# A nanobody against the PH domain of Dictyostelium G protein alpha-3

A tyrosine on a β-strand sat at the heart of this site, with leucines nearby and glutamates on the flanking helices. The target was the PH domain listed under guanine nucleotide-binding protein alpha-3 subunit from Dictyostelium discoideum. Every structure and binding effect described here was computed, not measured.

Target sequence: RETLRAYLSKKGHVVKNWKLRLFVLKPGSSYMEYFVDETKEQQHLPQGRVPLYGTRVMEYVYNSNNNPREFCLSVETENKNWIISTGSKAQQLEWIEAIKHAIE

Starting nanobody: QVQLVESGGGLVQPGGSLRLSCVDSRSISSPYYMNWYRQAPGKERELVAALDNYGNAAYADSVKGRFTISRDNAKNTVYLQMRDLKPEDTAVYYCNLLLVYGSGPSPWGQGTQVTVSS

Numbering runs sequentially along each chain, without an antibody scheme. All mutations were in the nanobody, and each mutant was made from and compared with the best design so far, called the template.

## 1. Positions 35, 101 and 103

The mutations were N to Q at position 35, Y to E at position 101 and S to T at position 103. In CDR3, Y101 had packed against the target's L4 and E94 and hydrogen-bonded to E94, while the other two only grazed the surface. The resulting nanobody was predicted to bind far more loosely and could not be placed reliably. A glutamate facing E94 may have been repelled, although no mutation was isolated.

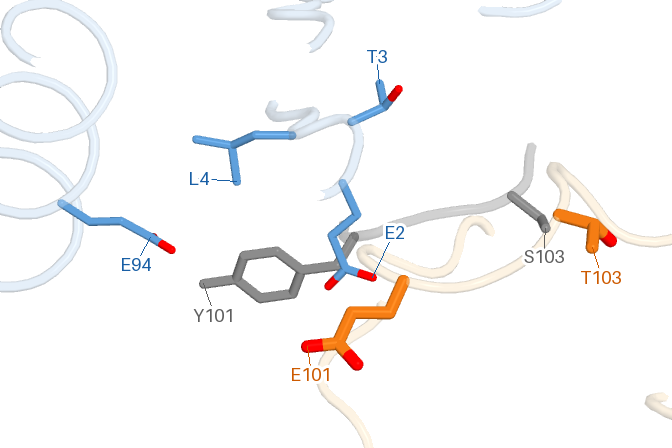
Y to E at position 101 and S to T at position 103, overlaid on the template's pose near target E2, T3, L4 and E94, with old side chains gray, new ones orange and target residues blue. In every panel, a dashed line is a polar contact in that particular model; a bond that most other predictions lack is treated as absent in the text.

## 2. Positions 58 and 98

This mutant combined A to S at position 58 with L to K at position 98. A58, in CDR2, had touched the target's L20, and L98, in CDR3, had nestled among its R5, Y7, L22 and E38. What the pair did to predicted binding was weaken it greatly, leaving no dependable pose. Both put polar groups at nonpolar contacts, a plausible cost.

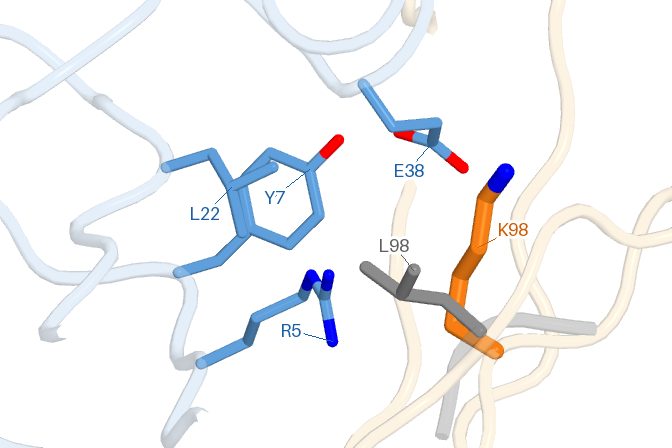
L to K at position 98, overlaid on the template's pose beside target R5, Y7, L22 and E38.

## 3. Position 98

L to A at position 98 trimmed that same leucine to a methyl group. Predicted affinity went sharply down, and the binding mode became uncertain. Alanine presumably left the space between the target's Y7 and L22 unfilled.

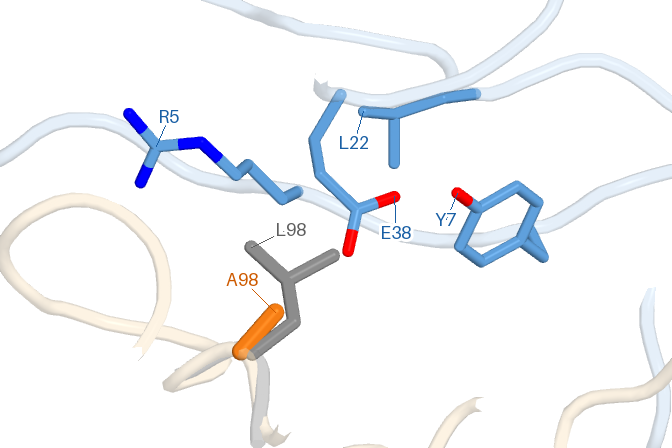
L to A at position 98, overlaid on the template's pose beside target R5, Y7, L22 and E38.

## 4. Position 98

L to R at position 98 put a long cation in the leucine's place by the target's R5 and E38. This nanobody was modelled as a much looser binder, with no credible placement. Any attraction to E38 was probably outweighed by burying a charge near R5 and losing the leucine's fit.

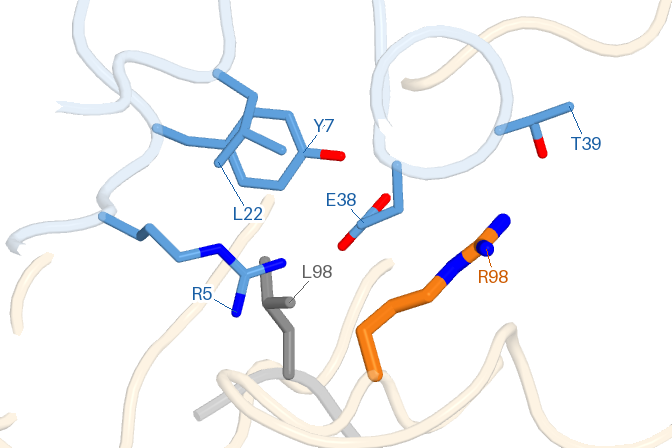
L to R at position 98, with target R5, Y7, L22, E38 and T39.

## 5. Positions 33, 98 and 103

Y to T at position 33 came with L to Y at position 98 and S to D at position 103. Besides L98's pocket, this involved CDR1, where Y33 had lain against the target's A6 and Y7 and hydrogen-bonded to Y7's backbone. The set greatly weakened predicted binding, and no trustworthy complex emerged. Tyrosine may have been too bulky for the pocket, but the other mutations could have contributed.

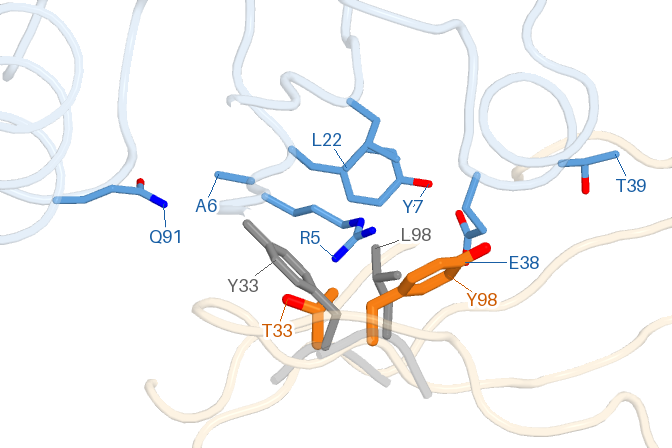
L to Y at position 98 and Y to T at position 33, overlaid on the template's pose near target R5, Y7, L22, E38 and Q91.

## 6. Positions 33, 101 and 104

The mutations were Y to N at position 33, Y to R at position 101 and G to A at position 104. The tyrosines had covered the target's A6 and Y7, and L4 and E94, respectively; G104 had no lasting contact. Predicted affinity went down. N33 only brushed the target's A6, and R101 brushed E2 without pairing with E94. Lost aromatic packing was a likely cause.

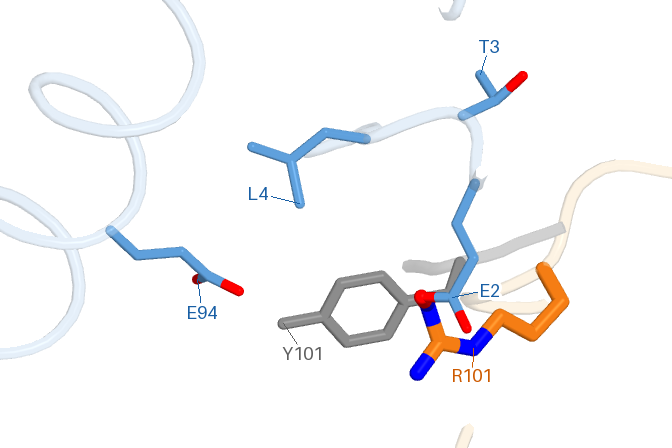
Y to R at position 101, with target E2, T3, L4 and E94.

## 7. Positions 31, 58 and 103

This mutant carried P to S at position 31, A to M at position 58 and S to Y at position 103. P31 had made no steady contact, A58 had touched the target's L20, and S103 had skimmed its R5. The result was a tighter predicted binder, which became the template.

M58 reached the target's Y7 as well as L20, although nanobody A50 lost its packing on Y7. Y103 lay against the target's T3, R5 and E41 and hydrogen-bonded to E41, while S31 remained out of contact. The two larger side chains probably helped by covering more surface, but their shares were not separated.

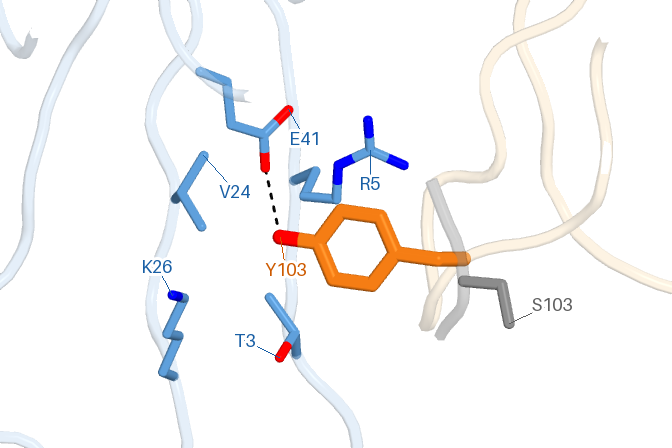
S to Y at position 103, with target T3, R5, V24, K26 and E41.

## 8. Positions 33 and 56

Y to M at position 33 was paired with N to H at position 56. Y33 had provided packing on the target's A6 and Y7 and a backbone hydrogen bond, while N56 had grazed its G87. What the pair did to predicted binding was strengthen it, and both were carried forward.

M33 kept the packing without the hydrogen bond, H56 rested on the target's G87 and S88, and nanobody N35 now packed on Y7. Flexible methionine may have let the surfaces settle together.

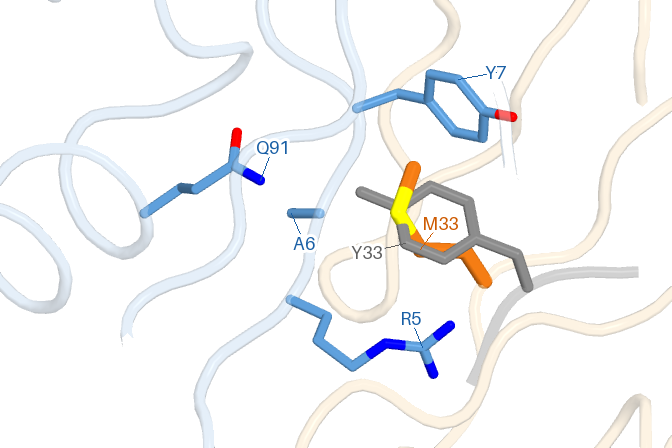
Y to M at position 33, with target R5, A6, Y7 and Q91.

## 9. Positions 98 and 103

L to V at position 98 and Y to F at position 103 shortened the pocket leucine and removed the hydroxyl bonded to the target's E41. Predicted affinity fell steeply. V98 kept only the target's E38 of its four partners, and F103 merely skimmed R5. Both reach and the hydroxyl may have mattered, since hydrophobic replacements did not preserve either patch.

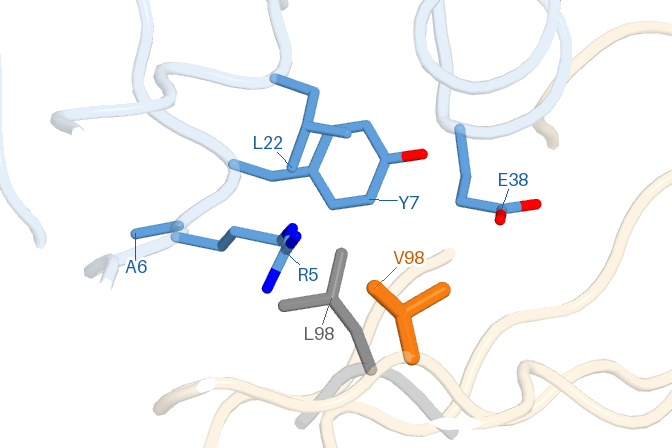
L to V at position 98, with target R5, A6, Y7, L22 and E38.

## 10. Positions 35, 100 and 101

The mutations were N to T at position 35, V to K at position 100 and Y to L at position 101. N35 had touched the target's Y7, V100 had paired backbone to backbone with R5, and Y101 had engaged L4 and E94. The mutant was predicted to bind far more loosely and lacked a reliable pose. Leucine could not hydrogen-bond to E94, and lysine may have been unwelcome near R5, but neither was tested alone.

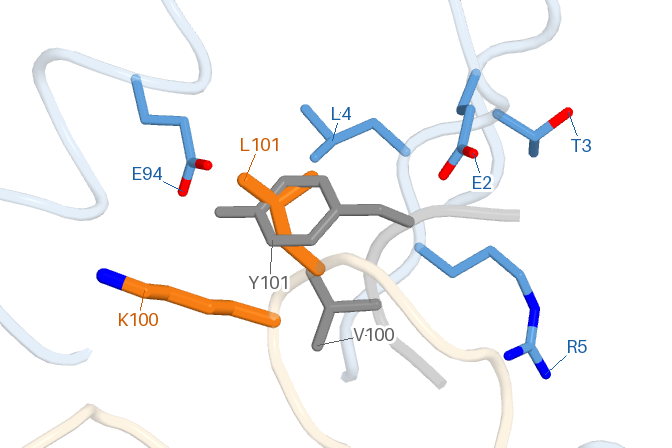
Y to L at position 101 and V to K at position 100, with target E2, T3, L4, R5 and E94.

## 11. Positions 52 and 101

D to K at position 52 accompanied Y to V at position 101. D52, in CDR2, had lightly touched the target's G87 and Q91, and Y101 had held L4 and E94. Together they greatly weakened computed binding and left the placement unresolved. Losing the tyrosine, crowding by the lysine, or both could have been responsible.

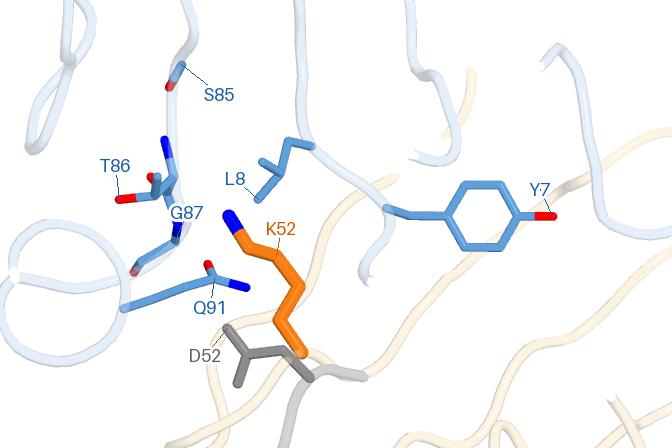
D to K at position 52, overlaid on the template's pose near target Y7, L8, G87 and Q91.

## 12. Position 33

M to Y at position 33 restored the original residue where methionine had packed on the target's A6 and Y7. Predicted affinity went down. Tyrosine hydrogen-bonded to the target's Y7 backbone and to Q91, but nanobody N35 lost its packing on Y7, and nanobody Y54 lost its packing on A90 and Q91. The rigid ring apparently cost its neighbours more than its hydrogen bonds returned.

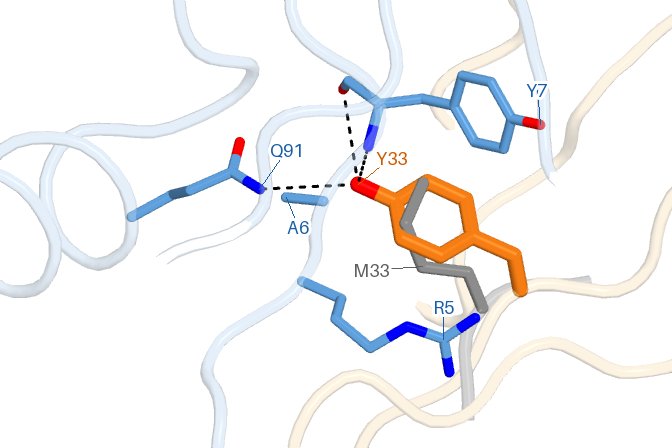
M to Y at position 33, with target R5, A6, Y7 and Q91.

## 13. Position 56

H to N at position 56 reversed the other mutation from mutant 8, removing the ring that lay on the target's G87 and S88. This nanobody was predicted to bind about as tightly as the template, so H56 stayed. Asparagine touched G87 and hydrogen-bonded to Q91, perhaps an even trade. The two reversals pointed to M33 as the source of mutant 8's gain.

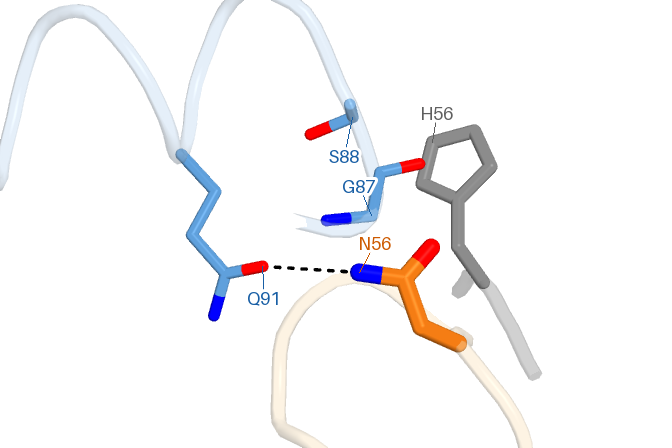
H to N at position 56, with target G87, S88 and Q91.

## 14. Position 52

D to S at position 52 replaced an acid that had only grazed the target's G87 and Q91. The mutation strengthened predicted binding and entered the template. Serine just brushed Q91, and nanobody H56 lost its contact with S88, so contacts did not explain the gain. Removing an unpaired charge may have made this surface cheaper to bury.

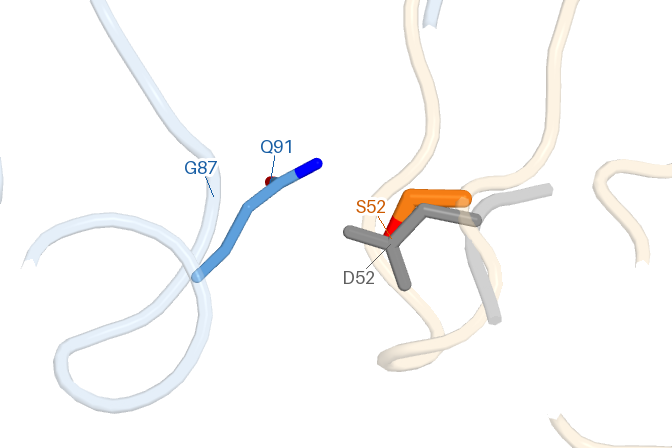
D to S at position 52, with target G87 and Q91.

## 15. Position 100

V to I at position 100 added a carbon to the residue whose backbone paired with the target's R5. Predicted affinity dropped. The pairing survived, but nanobody Y54 lost its hydrogen bond to the target's E94 and picked up S88. The extra bulk may have shifted the nanobody, though the link was indirect.

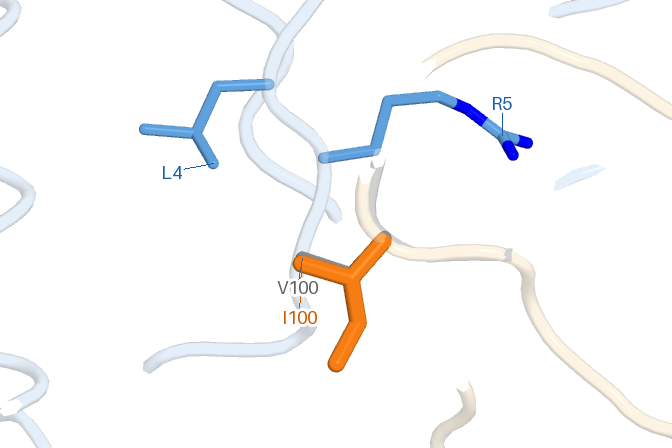
V to I at position 100, with target L4 and R5.

## 16. Positions 50, 56 and 98

This mutant combined A to S at position 50, H to A at position 56 and L to R at position 98. A50 had skimmed the target's Y7, H56 had rested on G87, and L98 had filled its pocket. The result was a far looser predicted binder with no convincing pose. The arginine, damaging alone in mutant 4, was the likeliest cause.

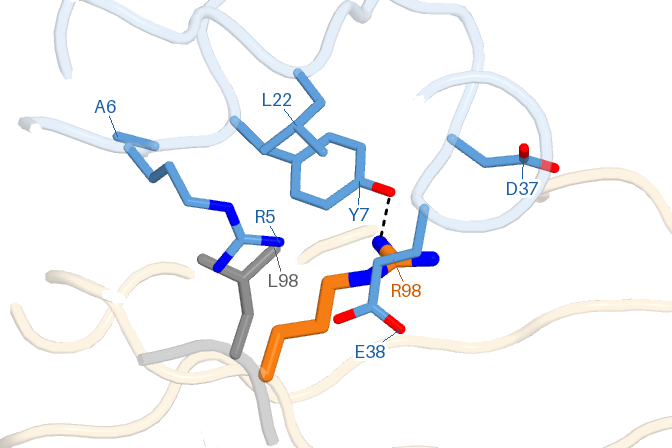
L to R at position 98, with target R5, A6, Y7, L22, D37 and E38.

## 17. Position 52

S to Y at position 52 put a large ring where serine had brushed the target's Q91. What it did to predicted binding was weaken it. Y52 packed on the target's A6 and hydrogen-bonded to Y7's backbone and Q91, but nanobody Y54 lost its hold on A90, Q91 and E94. As at position 33, a tyrosine seemed to gain contacts at Y54's expense.

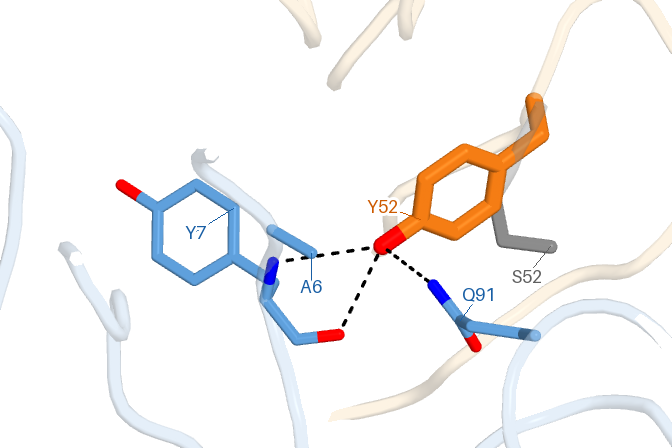
S to Y at position 52, with target A6, Y7 and Q91.

## 18. Positions 101 and 103

Y to F at position 101 and Y to S at position 103 removed the tyrosines bonded to the target's E94 and E41, respectively. Predicted affinity fell a long way. F101 packed on the target's E2 and L4, S103 only grazed R5, and nanobody M33 and L98 both lost contact with Y7. The two glutamate bonds may have steadied the wider interface, though their contributions were not separated.

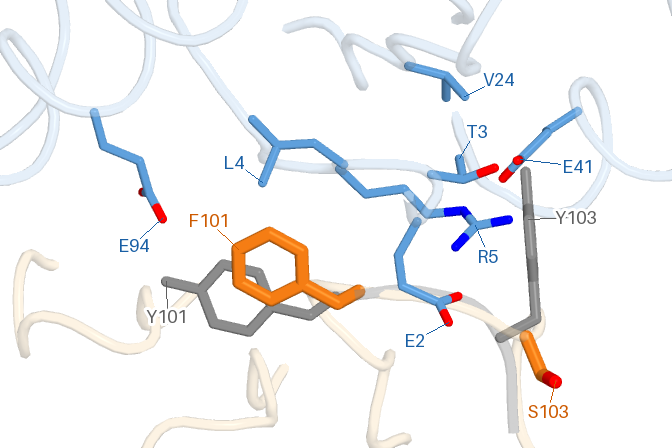
Y to F at position 101 and Y to S at position 103, with target T3, L4, R5, E41 and E94.

## The best design

Mutant 14 was the best overall, with a confidently modelled interface and far stronger predicted binding than the start. It carried S31, M33, S52, H56, M58 and Y103.

Final nanobody: QVQLVESGGGLVQPGGSLRLSCVDSRSISSSYMMNWYRQAPGKERELVAALSNYGHAMYADSVKGRFTISRDNAKNTVYLQMRDLKPEDTAVYYCNLLLVYGYGPSPWGQGTQVTVSS

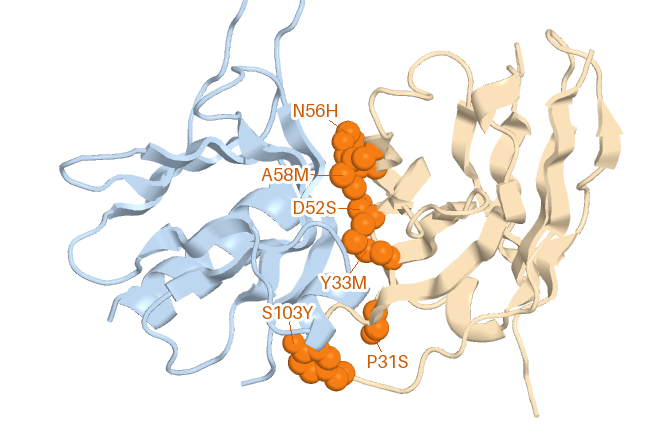
The final complex, with the target pale blue, the nanobody pale orange and side chains that differ from the start as orange spheres.

## What the predictions favored

The predictions favored a CDR3 that paired its backbone with the target's T3 and R5 and placed leucine at position 98 among R5, Y7, L22 and E38. Every mutant with a smaller, charged or aromatic residue there fared far worse. Valine was preferred to isoleucine at position 100. Tyrosines at positions 101 and 103 supplied both packing and hydrogen bonds to the target's E94 and E41, although evidence for each came from combined mutations.

Around the target's Y7, flexible methionine was favored at position 33, and another fitted at position 58, reaching L20. Position 52 did best small and uncharged, while position 56 accepted histidine or asparagine. Framework Y37 and E44, never mutated, met the target's E38 and K40.

The main things to avoid were disturbing L98, removing the CDR3 tyrosines and adding bulk that loosened nanobody Y54 from the target's A90, Q91 and E94, even when that bulk brought new hydrogen bonds.